# Reading nanobody mutations against RsfS

The target is ribosomal silencing factor RsfS from Geobacteraceae.

Target sequence: MQDKEILTAEERAIKCAAFALDKKALDVKVLEIKKISSIADYLVLATGRSDRQVMAMADSVKQSMKPFDRPIDMEGYEQGRWVVIDYGDVIVHLFLEEVRKIYNLDELWQRAPQIEIPEEYLWENKGA

Starting nanobody, numbered sequentially along its chain: QVQLQESGGGLVQPGGSLRLSCAASGFTFRYSIMSWVRQAPGEGREWVSSIIFLIDKTYYADSVKGRFTIARDNVKNTLYLLMDSLKSDDTAVYYCAKGPLGTFSIDEFDYWGQGTQVTVSS

Folding the sequences together gives this model.
Amino acid sequence: MQDKEILTAEERAIKCAAFALDKKALDVKVLEIKKISSIADYLVLATGRSDRQVMAMADSVKQSMKPFDRPIDMEGYEQGRWVVIDYGDVIVHLFLEEVRKIYNLDELWQRAPQIEIPEEYLWENKGA
Amino acid sequence: QVQLQESGGGLVQPGGSLRLSCAASGFTFRYSIMSWVRQAPGEGREWVSSIIFLIDKTYYADSVKGRFTIARDNVKNTLYLLMDSLKSDDTAVYYCAKGPLGTFSIDEFDYWGQGTQVTVSS
Repeated sequence: MQDKEILTAEERAIKCAAFALDKKALDVKVLEIKKISSIADYLVLATGRSDRQVMAMADSVKQSMKPFDRPIDMEGYEQGRWVVIDYGDVIVHLFLEEVRKIYNLDELWQRAPQIEIPEEYLWENKGA
Repeated sequence: QVQLQESGGGLVQPGGSLRLSCAASGFTFRYSIMSWVRQAPGEGREWVSSIIFLIDKTYYADSVKGRFTIARDNVKNTLYLLMDSLKSDDTAVYYCAKGPLGTFSIDEFDYWGQGTQVTVSS
């Protein structure tokens, strides 16, 4: 009997990614960084086409994660350029495309293992 | 309330070194872009260096790479600029500035210190 979900940090990171994808997030990655940084165990990176989409992605993640986790903090929501949702062991980064390129977190953690997101969460317009 | 106060400027000979400090209060560095910006007499403001704590990443203008180092003291909540191999072109007022995540230009920084003068002359 499974009377409650005992979620690992990895599972919570995947759920954050899925909830961003519910708002058509692009370029979504889940990175395991616990062996290469002390800031978190997992990062979730996702891109929106507009500040309003980034805000919607943030709303989706925060609201949908309520049964599983509560954030320590959320920053940047009002501008919708770079929103951080900090769960401690999982940090969610939601970007406008130009912001993601400028700060280039993908290159910064290029050595981190990437966790596969189950295909049932992907929408057809995932990046090329 | 956010407060930034720079110190450590002064007169130095070419090739010399200085350490600038920026005492910060009213926030933590974790979710901020912290920057050093300088302004020479009669010139516009020039971005020098930034640090983003959340991603442990530092950035430098080409004009100062290899000579300047941005650093932070977690205990004192103080930002530093370690300047080596100073040149006369480095003469300026140096400002510490804070901006939100996603800031692209120095016009978007919302809190500034009063500045500290650095003069490099023989």

All structures and outcomes here are computed predictions, not laboratory measurements.

## 1. Tyr31Lys

The binder's CDR1 Tyr31 rests against target Asp73 and Glu75 and hydrogen-bonds to Asp86. Would lysine suit this acidic patch?

It ranks lower, so the starting design remains the template, the running best. The complex cannot be modelled reliably, but the ring and hydroxyl may matter more than a complementary charge.

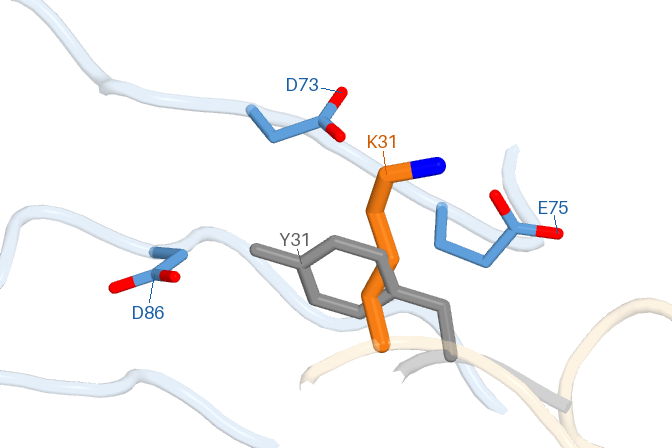
Tyr31Lys, with the old side chain gray, the new one orange, and target Asp73, Glu75 and Asp86 blue. Throughout, dashed lines are the polar contacts of just the one model drawn; the text counts only contacts that most of the models share.

## 2. Arg30Lys+Leu54Ile

Binder Arg30 forms a salt bridge with target Asp86, while Leu54 in CDR2 touches target Val84 and His93. Do two conservative mutations matter?

Together they are expected to help, and both enter the template. Lys30 keeps the bridge and Ile54 touches target His93, which leaves the gain unexplained.

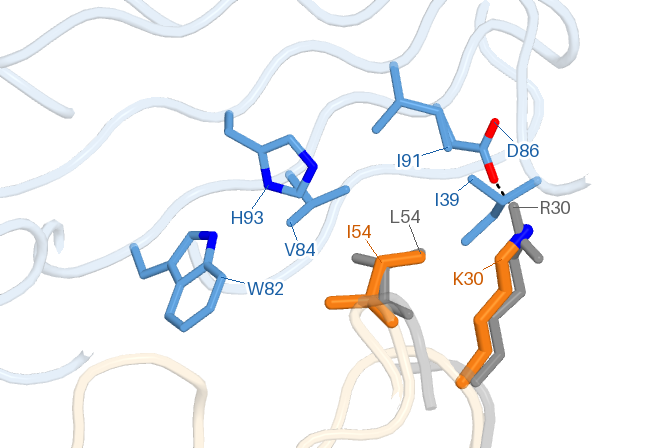
Arg30Lys+Leu54Ile near target Val84, Asp86, Ile91 and His93.

## 3. Lys30Asp+Thr103Gln

Binder Lys30 pairs with target Asp86, and CDR3's Thr103 makes a backbone hydrogen bond to target Tyr103. What follows from reversing one charge and lengthening the other side chain?

The variant ranks far lower and is dropped. Its placement is uncertain. Repulsion between the aspartates is plausible, though glutamine may contribute.

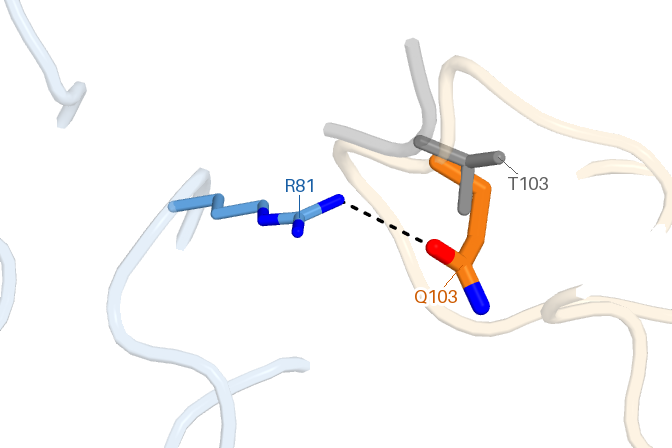
Thr103Gln beside target Arg81.

## 4. Leu101Ile+Glu108Pro

In CDR3, Leu101 lies against target Trp82 and Val84, and Glu108 forms a salt bridge with target Arg81. Can isoleucine and proline stand in?

The pair is predicted to be deleterious and is discarded. No dependable arrangement emerges. Removing the charge, stiffening the loop or reshaping the hydrophobic contact could each be responsible.

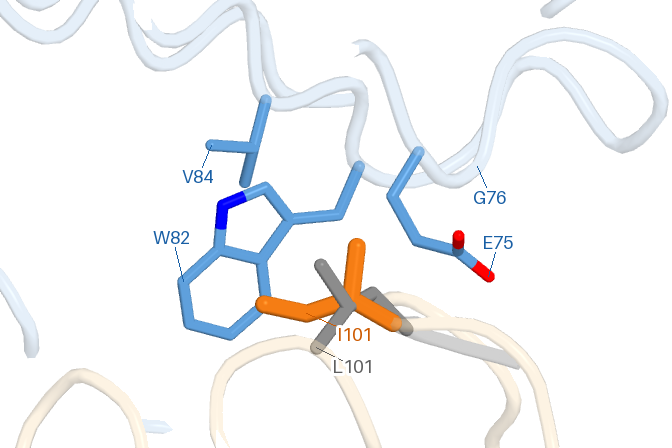
Leu101Ile near target Trp82 and Val84.

## 5. Leu101Ile+Gly102Tyr

Binder Leu101 contacts target Trp82 and Val84, while neighbouring Gly102 only grazes target Arg81, Trp82, Val99 and Tyr103. How does isoleucine fare with a tyrosine beside it?

This combination underperforms in silico, leaving the template unchanged. The binding geometry is unresolved. Tyrosine might crowd the loop, but Leu101Ile is also a suspect.

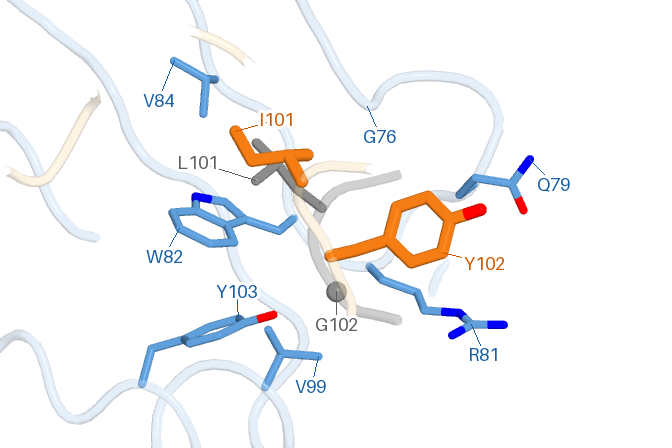
Leu101Ile+Gly102Tyr among target Arg81, Trp82, Val84, Val99 and Tyr103.

## 6. Lys57Ala

Lys57 in CDR2 has no lasting contact with the target. Does trimming it change anything?

The mutant is expected to be a stronger binder and becomes the template. Ala57 meets target Leu108, binder Ile33 touches target Tyr103, and binder Asp56 gains a hydrogen bond to target Ser37 and contact with Ile39. Removing a long, charged chain probably lets the loop settle against this hydrophobic surface.

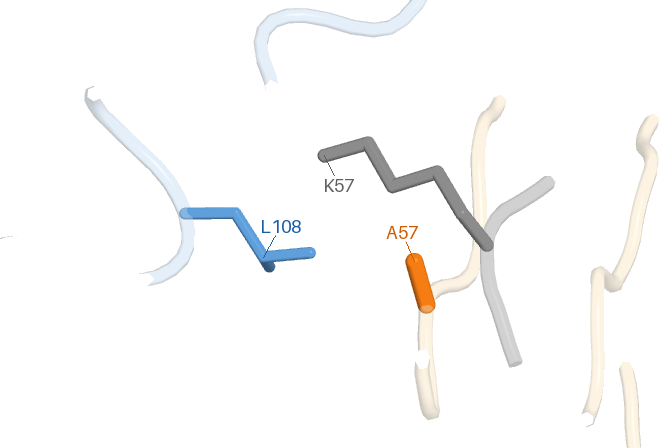
Lys57Ala beside target Leu108.

## 7. Ile54Phe

Binder Ile54 now sits against Val84, Ile91 and His93 on the target's strands. Would an aromatic ring fit there?

It is expected to hurt, so isoleucine stays. Phe54 trades target Ile91 for Trp82, while binder Asp56 loses its bond to target Ser37 and Ala57 leaves target Leu108. The extra bulk seems to displace CDR2.

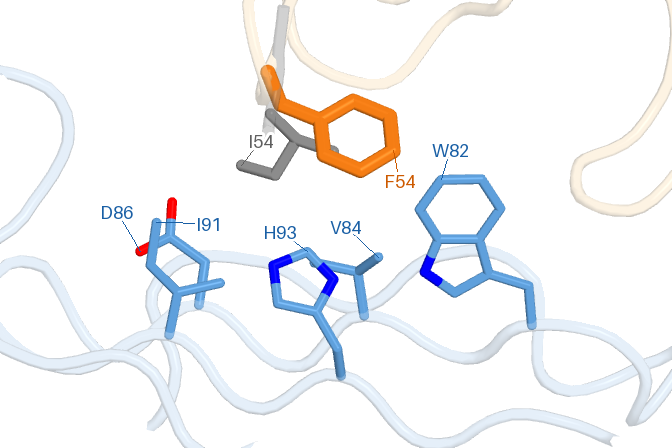
Ile54Phe among target Trp82, Val84, Ile91 and His93.

## 8. Tyr59Pro

Binder Tyr59 leans on target Tyr103 and hydrogen-bonds to its backbone. What would proline do here?

The result is expected to be a weaker binder and is set aside. Pro59 makes no persistent contact, so losing both interactions is the likely cost.

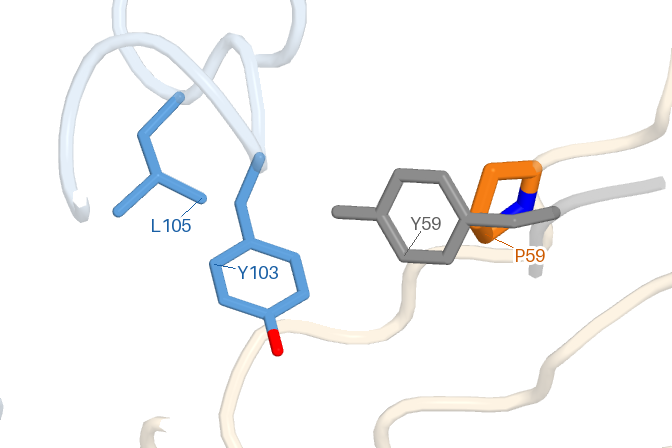
Tyr59Pro near target Tyr103 and Leu105.

## 9. Ile54Met+Leu101Glu

Binder Ile54 covers target Val84, Ile91 and His93, and binder Leu101 covers target Trp82 and Val84. How does this surface receive a flexible chain and an acid?

The pair underperforms badly in silico and is rejected. Met54 touches target Asp86 and Ile91 and makes a backbone hydrogen bond to His93, but Glu101 merely brushes target Arg81. Despite gains elsewhere, binder Gly102 and Phe104 lose hold of that arginine. Placing a charge at a hydrophobic patch is a likely cause, though it is not tested alone.

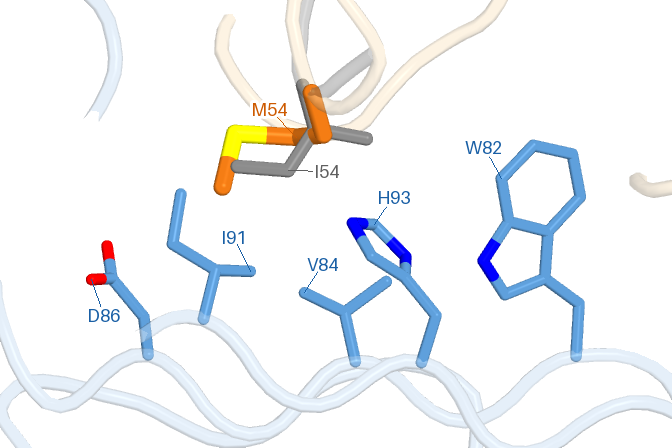
Ile54Met near target Val84, Asp86, Ile91 and His93.

## 10. Ile33Pro+Phe104Gly

Binder Ile33 touches target Tyr103, and binder Phe104 spans target Arg81, Glu98, Val99 and Ile102. What happens when both shrink?

The change is predicted to be roughly neutral, and the template stands. Pro33 disengages, Gly104 skims target Ile102, and the salt bridge to target Arg81 is among other losses. New CDR2 contacts with target His93 and Trp109 may compensate.

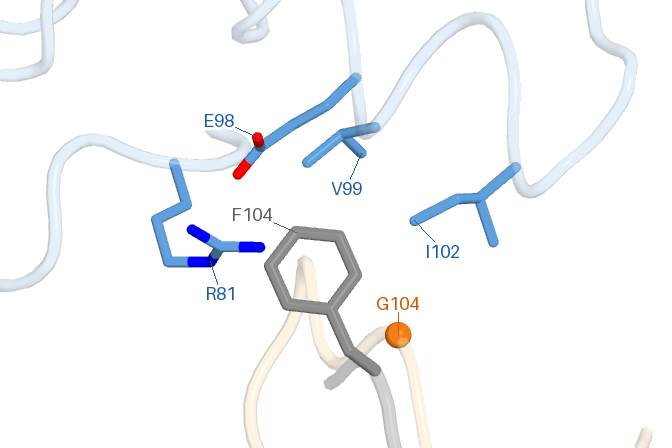
Phe104Gly near target Arg81, Glu98, Val99 and Ile102.

## 11. Ile52Leu+Leu101Phe

Binder Ile52 contacts target Trp82 and Tyr103, and binder Leu101 contacts target Trp82 and Val84. Will other hydrophobic shapes serve?

These rank lower and are not kept. Phe101 retains both partners, but Leu52 loses target Tyr103 and binder Tyr31 loses target Val84. Shape appears to matter as well as hydrophobicity.

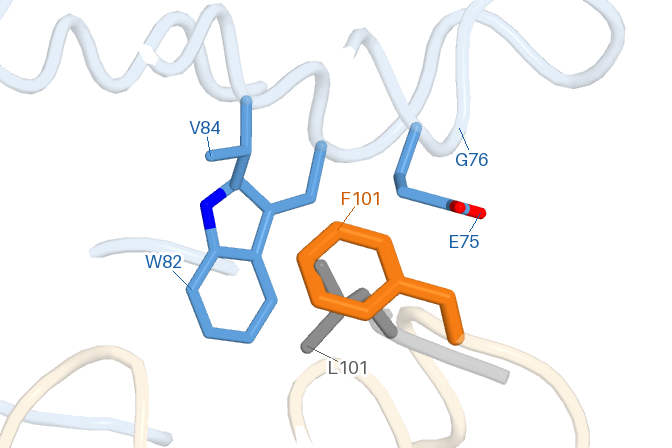
Leu101Phe beside target Trp82 and Val84.

## 12. Phe53Glu+Thr103Met

Binder Phe53 scarcely reaches target Ile39, and binder Thr103 has a backbone hydrogen bond to target Tyr103. What do glutamate and methionine bring?

The pair outperforms the template in silico and replaces it. Both positions keep their contacts, while binder Asp56 gains target Trp109. A polar residue may suit position 53, where the ring finds little target surface to cover.

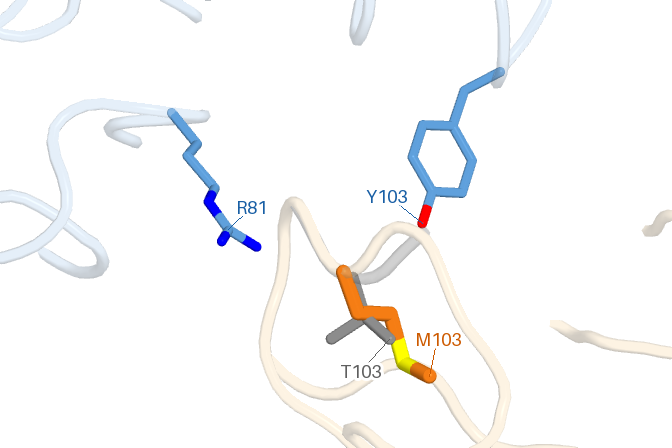
Thr103Met near target Arg81 and Tyr103.

## 13. Glu53Met

Binder Glu53 makes only glancing contact with target Ile39. Is methionine interchangeable with it?

The mutation is predicted to be deleterious, so glutamate remains. Met53 is just as peripheral, but binder Asp56 loses target Ser37 and Trp109. Glutamate may act indirectly, by favoring a useful loop shape.

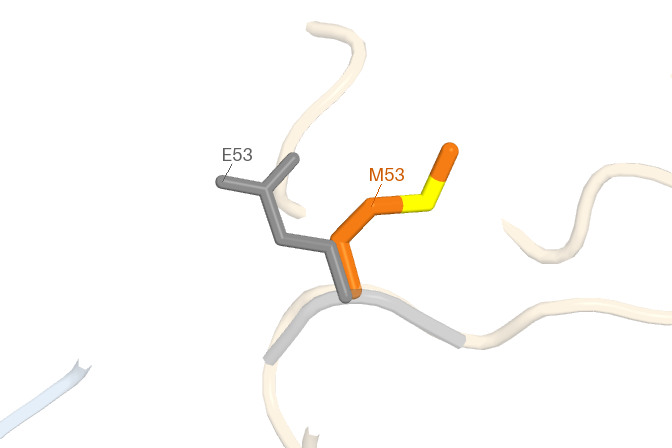
Glu53Met, with no target residue close enough to draw.

## 14. Met103Thr+Phe104Leu

Binder Met103 makes a backbone hydrogen bond to target Tyr103, and binder Phe104 covers target Arg81, Glu98, Val99 and Ile102. What if threonine returns and leucine replaces the ring?

The variant ranks about level, so the template is retained. Thr103 keeps the bond and Leu104 gives up only target Arg81. Both positions seem tolerant, although opposing effects could cancel.

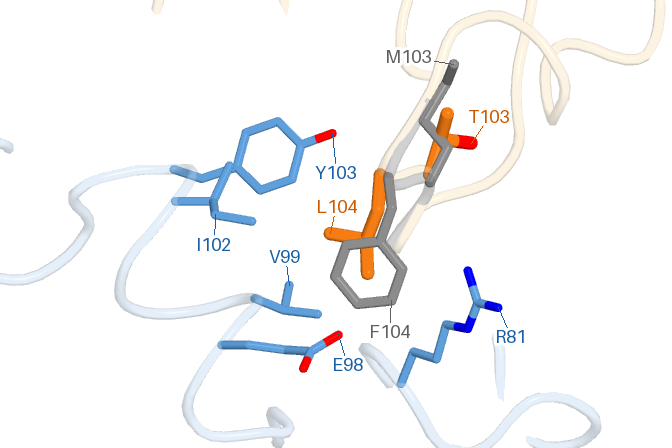
Met103Thr+Phe104Leu near target Arg81, Glu98, Val99, Ile102 and Tyr103.

## 15. Ile52Leu+Ile55Leu

Binder Ile52 touches target Trp82 and Tyr103, while binder Ile55 nestles among target Trp82, His93, Leu105 and Leu108. Does moving each side chain's branch point matter?

It is expected to hurt greatly, and both isoleucines stay. Leu52 keeps its partners, Leu55 loses target His93, and binder Asp56 loses target Trp109. A snug fit may require beta-branching, but these modest losses do not fully explain the drop.

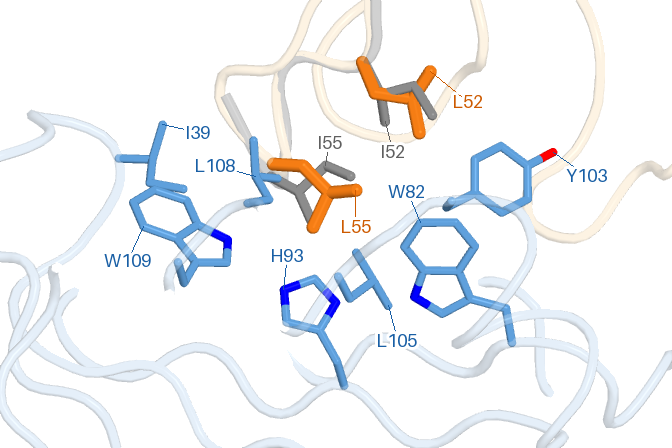
Ile52Leu+Ile55Leu among target Trp82, His93, Tyr103, Leu105, Leu108 and Trp109.

## 16. Gly102Leu

Binder Gly102 now makes a backbone hydrogen bond to target Arg81. Is there room for a side chain?

Leucine ranks lower and is not adopted. It touches target Arg81, Val99 and Tyr103, and binder Leu101 gains a backbone bond to that tyrosine. However, the original bond disappears, binder Ile52 loses target Trp82, and binder Phe104 loses target Glu98 and Val99. The added bulk probably shifts CDR3.

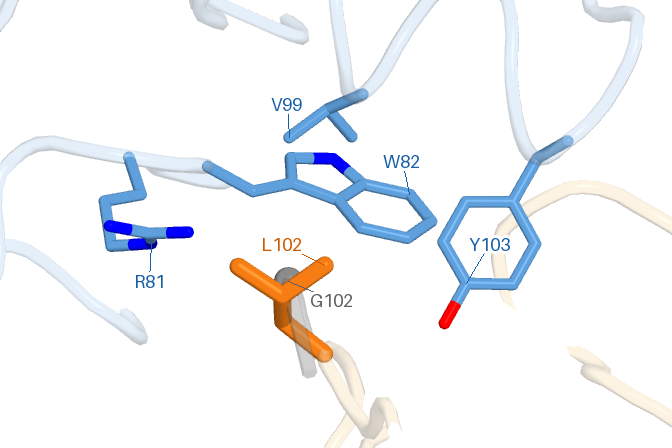
Gly102Leu among target Arg81, Trp82, Val99 and Tyr103.

## What the predictions favor

The best design comes from trial 12. It carries Arg30Lys+Phe53Glu+Leu54Ile+Lys57Ala+Thr103Met, ranks far higher than the start and has a confidently predicted interface.

Final sequence: QVQLQESGGGLVQPGGSLRLSCAASGFTFKYSIMSWVRQAPGEGREWVSSIIEIIDATYYADSVKGRFTIARDNVKNTLYLLMDSLKSDDTAVYYCAKGPLGMFSIDEFDYWGQGTQVTVSS

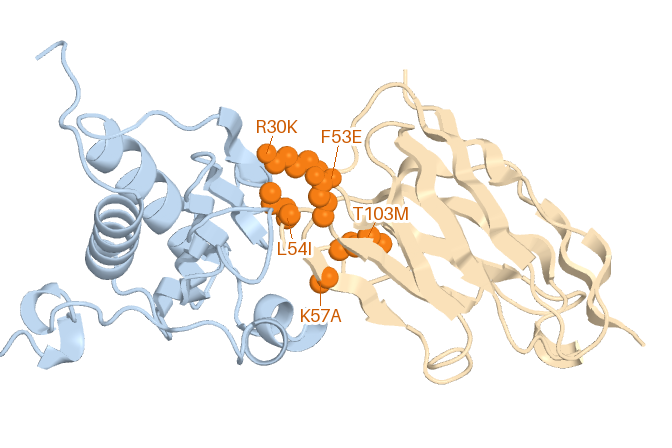
The final complex, with the target pale blue, the binder pale orange and side chains that differ from the start as orange spheres.

The predictions favor closely fitted aliphatic side chains over target Trp82, Val84, His93 and their neighbours, supplied by binder Ile52, Ile54, Ile55 and Leu101. Around this core, they favor binder Tyr31 and a positive residue 30 at target Asp86, and binder Tyr59 at target Tyr103. Small residues suit binder positions 57 and 102, and glutamate suits position 53.

Binder positions 103 and 104 look more forgiving, and the salt bridge from binder Glu108 to target Arg81 may be dispensable. The predictions argue against bulk that displaces a loop and against treating leucine and isoleucine as equivalent. On the evidence of paired mutations, acids at binder positions 30 and 101 are also best avoided.